Q: The target is a GCN5-related N-acetyltransferase from Pseudomonas: MFTHRPLEEKDVPLICELPQNADELFYMFPGATYPLTASQLGQALETRHDSTVIEMDGEVVGFANFSQCKFRGRCSLGNVIIAPKARSRGVGRFMITTMMGIAFDKHEATEMVASCYNHNVPGLLFYPRMGFRPFHIEEKRDKRGERVALIHLRLSGIDAEENMQDTQE

The starting antibody Fv is: VH: EVQLVQSGAEVKKPGSSVKVSCKASGGRFSRYTISWVRQAPGQGLEWMGGITLILGTTNYAQKFQGRVTITADESTSTAYMELSSLRSEDTAVYYCARGGRYSIDRLDSWGQGTLVTVSS VL: NFMLTQPHSVSESPGKTVTISCTRSSGGNIGDYLYWYQQRPGSAPTTVIYRYDQRASGVPDRFSGSIDSSSNSASLTISGLKTEDEADYYCQSYDESLQVIVFGGGTKLTVL

A: All structures and binding effects here are model predictions, so experiments might show something different.

Q: Numbering each chain sequentially, with H: and L: for the antibody's heavy and light chains and no prefix for the target, take H:R101->I + H:Y102->L. The arginine grazes D105, A160, E161 and D166; the tyrosine rests against T97, M100, G101 and D105. Does this design match, exceed or fall short of the starting binding?

A: It is predicted to fall far short. No reliable bound arrangement emerges, and neither change can be blamed individually.

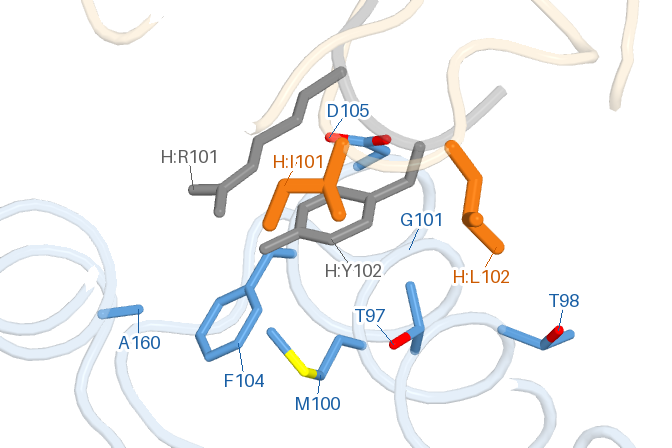
H:R101->I + H:Y102->L, with old side chains gray, new ones orange, and target residues including T97, G101 and D105 blue. Dashes in these pictures mark polar contacts in a single prediction; the text counts only contacts that most of the models share.

Q: L:R51 forms a salt bridge with E108. Might L:R51->Y bind more poorly?

A: Yes, much poorer binding is expected, with no dependable placement on the target. Losing the positive charge opposite E108 may be responsible.

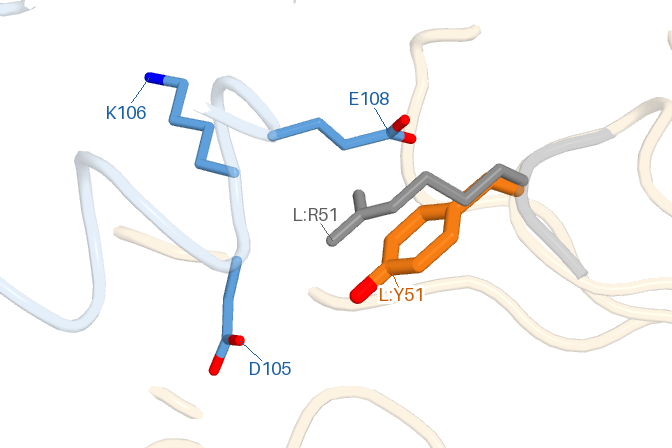
L:R51->Y overlaid on the earlier pose, beside D105, K106 and E108.

Q: Which way does affinity move with H:R101->L + L:R51->Y, replacing the arginine that skims D105 and E161 and the one paired with E108?

A: Sharply downward, in the prediction, and the docking is uncertain. The light-chain change does that alone, so the leucine's effect is unclear.

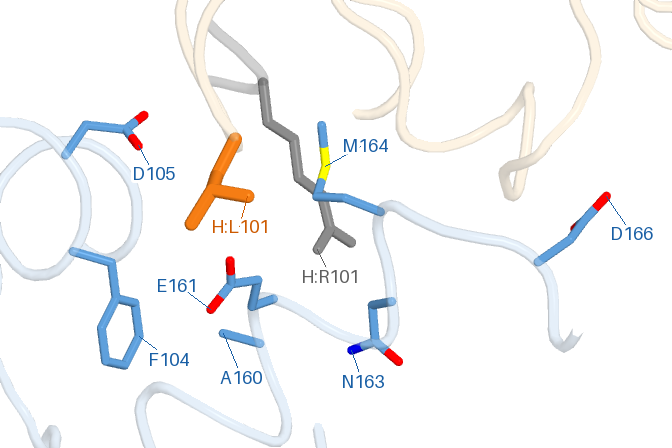
H:R101->L with D105, E161, M164 and D166.

Q: What's the likely effect of L:R51->D + L:Q99->S? Besides the partner of E108, this replaces a glutamine hydrogen-bonded to the backbone and side chain of target H4.

A: Likely a large loss in binding. The new contacts cannot be trusted, but aspartate could repel E108, and serine may be too short to reach H4.

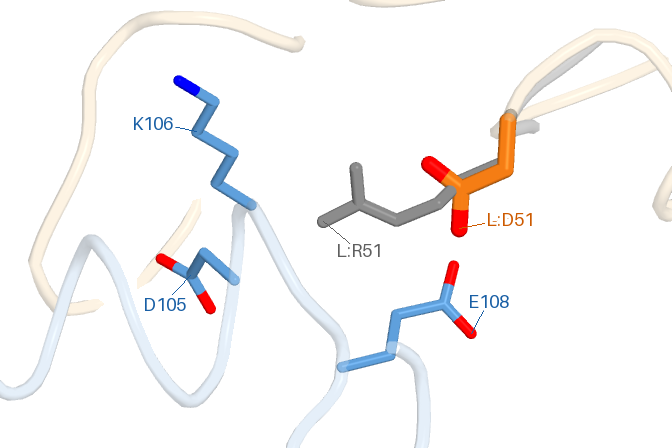
L:R51->D superimposed on the earlier pose, near D105, K106 and E108.

Q: H:I54 leans on T97. Pick a word for binding with H:I54->Y: stronger or weaker?

A: Weaker, by a wide predicted margin. No convincing complex forms to show why, though the larger ring may fit poorly in these surroundings.

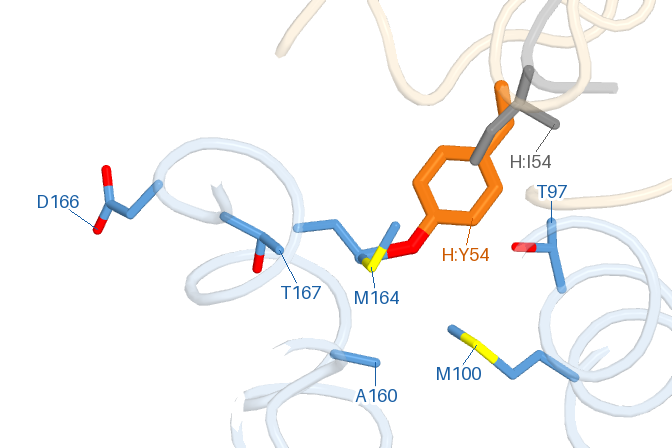
H:I54->Y with T97, M100 and M164.

Q: Does H:Y102->Q + L:Y33->F improve complementarity? The first tyrosine covers T97, M100, G101 and D105, and the second touches K106.

A: No, modelled binding worsens greatly, leaving the antibody's position unresolved. Glutamine may cover the helix less well than a ring, although the hydroxyl lost from L:Y33 could also matter.

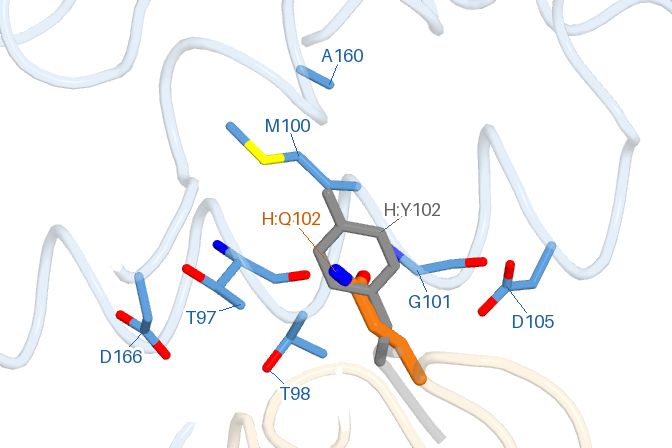
H:Y102->Q with T97, M100, G101 and D105.

Q: H:L55 nestles against F94 and T97. Does H:L55->W retain, exceed or fall short of the starting binding?

A: It falls far short in the prediction, with no clear binding mode. Tryptophan is possibly too bulky for this spot on the helix.

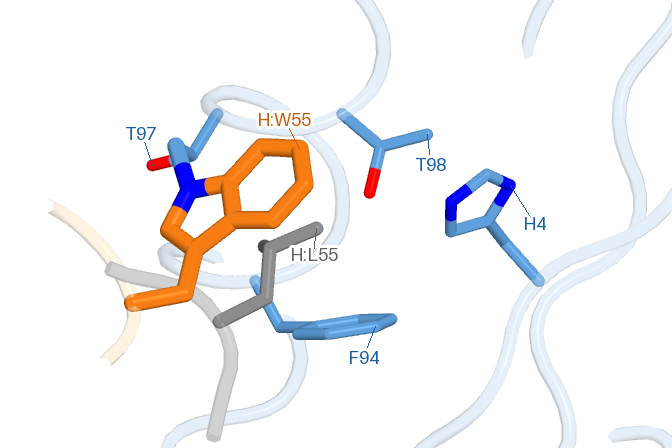
H:L55->W with F94, T97 and T98.

Q: H:D105 sits near the target's own D105, another negative charge. Might H:D105->Y bind more poorly?

A: No, it should bind better, and this design becomes the parent sequence. The tyrosine lies against D105 and K106, and H:S103 gains backbone and side-chain hydrogen bonds to D105, though H:Y102 leaves T97. Exchanging charge repulsion for packing probably explains the gain.

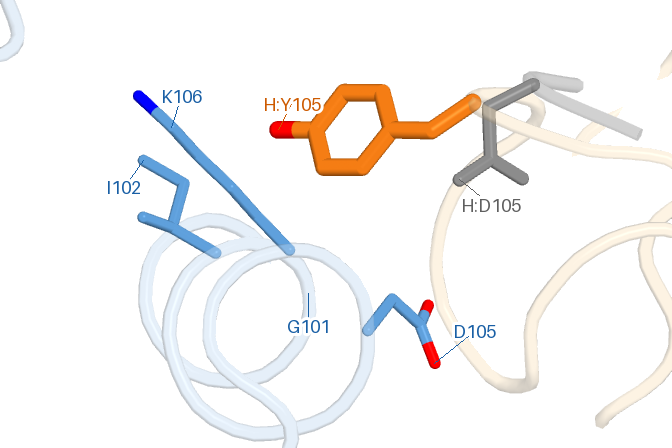
H:D105->Y with target G101, I102, D105 and K106.

Q: L:R51 now touches F71 and hydrogen-bonds to the K106 backbone, while L:Q99 bonds to the backbone of target H4. Which way does affinity move with L:R51->Y + L:Q99->N?

A: Downward, as modelled. Asparagine keeps the H4 bond, and tyrosine keeps F71 but drops the K106 bond, which may contribute to the loss. Elsewhere, H:R106 gains a salt bridge with E108 and H:I54 loses contact with M164.

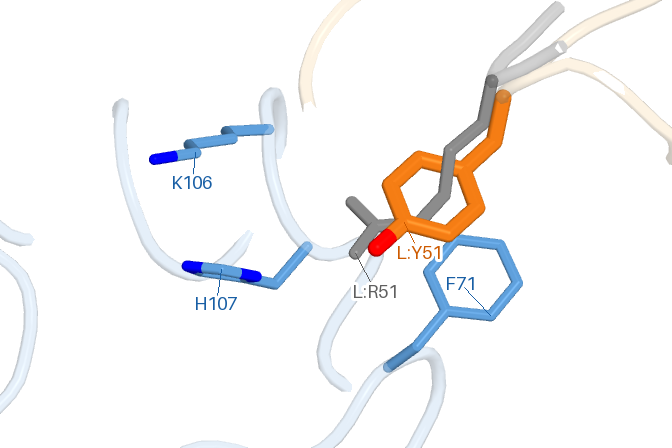
L:R51->Y with F71, K106 and H107 of the target.

Q: H:Y102 lies over M100, G101 and F104, its backbone bonded to D105. What's the likely effect of H:Y102->K?

A: Likely a severe loss, with no trustworthy bound structure. A flexible, charged lysine presumably substitutes badly for a ring on this largely nonpolar patch.

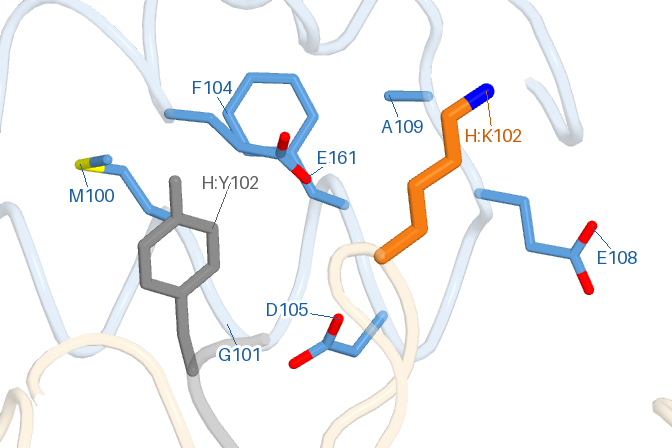
H:Y102->K overlaid on the earlier pose, beside M100, G101, F104 and D105.

Q: H:S103 hydrogen-bonds to D105 through both backbone and side chain. Is binding stronger or weaker with H:S103->Y?

A: Neither; it is predicted to be about equal, so the parent sequence stays. The ring meets G101 and I102, and only the backbone bond survives. H:Y102 regains T97, while H:Y105 trades K106 packing for a bond to the D105 backbone. These gains and losses seem to cancel.

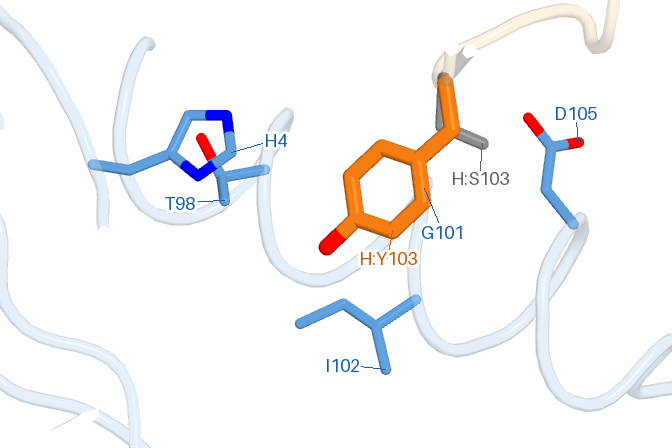
H:S103->Y with G101, I102 and D105.

Q: Does H:L53->R + H:S103->L improve complementarity? H:L53 has no lasting target contact, and the serine has those bonds to D105.

A: Yes, predicted binding improves, and both changes enter the parent sequence. H:L103 packs against G101 and I102 and keeps the backbone bond, while H:R53 finds no steady partner. L:Y33 gains a hydrogen bond to target H107; H:R31 and L:R51 lose theirs to the E161 and K106 backbones. Leucine may suit this nonpolar surface, but tyrosine reaches it without benefit, and an indirect contribution from arginine remains possible.

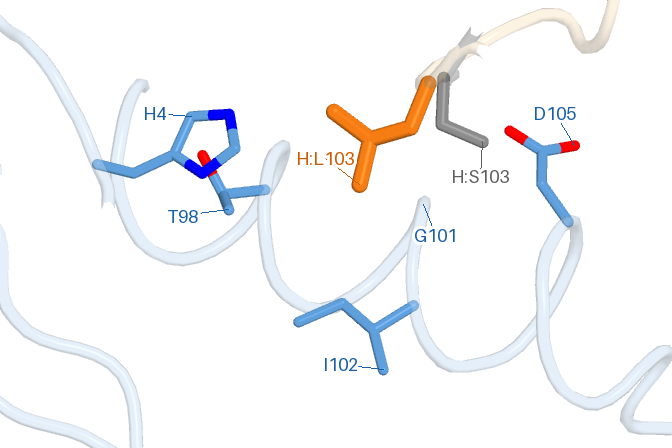
H:S103->L with G101, I102 and D105.

Q: H:R101 now contacts M164, and H:Y105 contacts D105 and K106. Does H:R101->V + H:Y105->A match, exceed or fall short of the parent sequence?

A: Its computed binding falls short. Valine keeps M164 and adds a backbone bond to D105, but alanine holds no contact. H:L103 shifts from I102 to D105, L:D32 meets K106, and H:R106 and L:Y33 lose hydrogen bonds. The missing ring is a plausible cause, though this pair cannot isolate it.

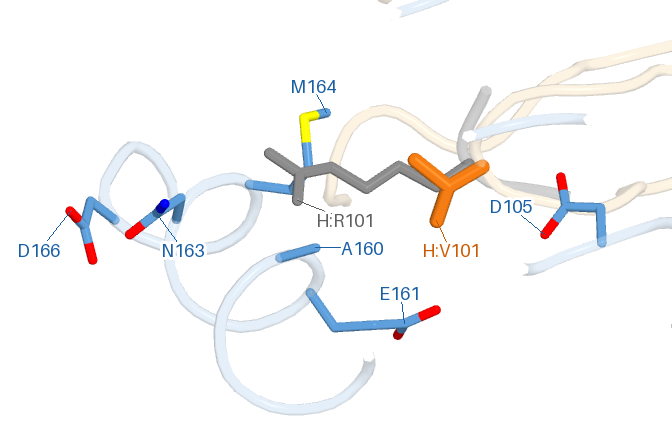
H:R101->V with D105, E161 and M164.

Q: H:I54 touches T97, while H:R106 bonds to the D105 backbone and forms a salt bridge with E108. Might H:I54->Y + H:R106->K bind more poorly?

A: No, it should bind better, and both changes join the parent sequence. The tyrosine settles against M164, the lysine only brushes D105 and E108, and H:Y102 loses packing with F104 and D105. Aromatic rings often pair well with methionine, which may help. Since H:I54->Y alone fares badly in the starting design, its value apparently depends on the lysine or the changes already carried forward.

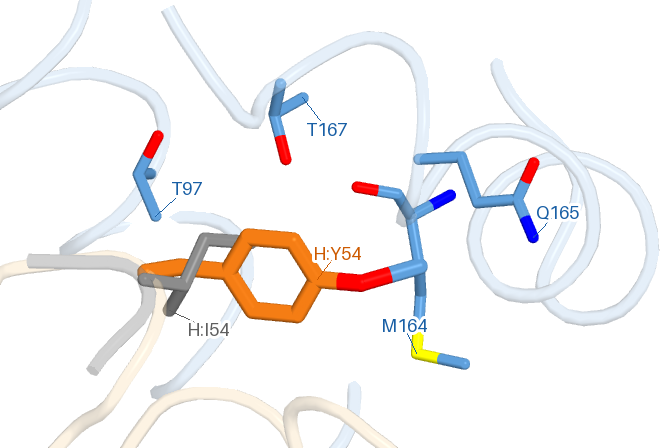
H:I54->Y with T97, M164 and Q165.

Q: H:Y102 covers T97, M100 and G101 and hydrogen-bonds to the A160 backbone; H:L103 touches target H4, G101 and I102. Which way does affinity move with H:Y102->F + H:L103->S?

A: Steeply downward, by prediction. Both keep their backbone bonds to D105. Phenylalanine covers M100, G101, F104 and D105 but has no hydroxyl for A160, and serine exchanges packing for a side-chain bond to D105. H:Y105 also gives up K106 and bonds to the D105 backbone. The lost hydroxyl, the lost leucine or both could be responsible.

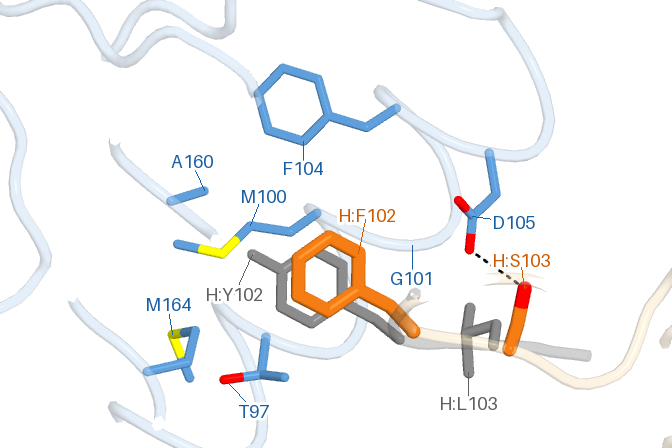
H:Y102->F + H:L103->S with M100, G101, D105 and A160.

Q: What's the likely effect of H:Y105->A alone, replacing the ring that rests on D105 and K106?

A: Likely a large loss. Alanine makes no lasting contact. Although H:L103 picks up D105 and L:D32 reaches K106, H:T57 loses F94, H:L103 loses I102, and L:Y50 loses its bond to R72. This suggests that the tyrosine helps seat the wider interface, beyond simply removing a negative charge.

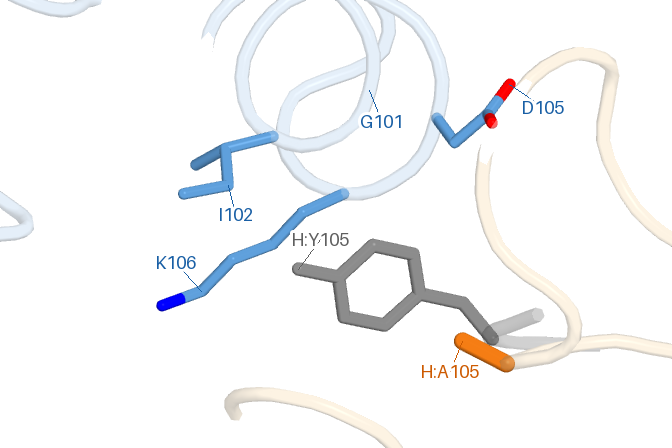
H:Y105->A with G101, I102, D105 and K106.

Q: Which design is best overall?

A: The one with H:L53->R + H:I54->Y + H:S103->L + H:D105->Y + H:R106->K. It is predicted to bind far better than the start, with a confidently modelled interface: VH: EVQLVQSGAEVKKPGSSVKVSCKASGGRFSRYTISWVRQAPGQGLEWMGGITRYLGTTNYAQKFQGRVTITADESTSTAYMELSSLRSEDTAVYYCARGGRYLIYKLDSWGQGTLVTVSS VL: NFMLTQPHSVSESPGKTVTISCTRSSGGNIGDYLYWYQQRPGSAPTTVIYRYDQRASGVPDRFSGSIDSSSNSASLTISGLKTEDEADYYCQSYDESLQVIVFGGGTKLTVL

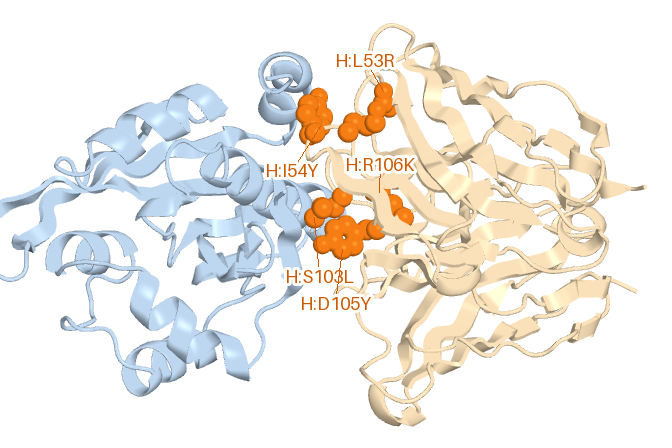
The whole final complex, with the target pale blue, the binder pale orange and side chains that differ from the start as orange spheres.

Q: What does this target want from a binder?

A: The predictions favor aromatic and nonpolar side chains along the helical surface from F94 to K106. The third heavy-chain binding loop carries the center: tyrosine at H:102 over M100 and G101, probably leucine at H:103 against I102, and tyrosine at H:105 against D105 and K106. The backbones of H:R101, H:Y102 and H:L103 hydrogen-bond to D105. Alongside, H:L55 and H:T57 cover F94, and H:Y54 meets M164, though that tyrosine is favored only in combination.

Around this center they favor polar partners: H:R101 with E161, L:E96 with K106, L:Q99 with target H4, L:Y50 with R72, and L:R51 with the K106 backbone. They argue against aspartate or alanine at H:105, tryptophan at H:55, and every tested design that replaces H:Y102 or L:R51.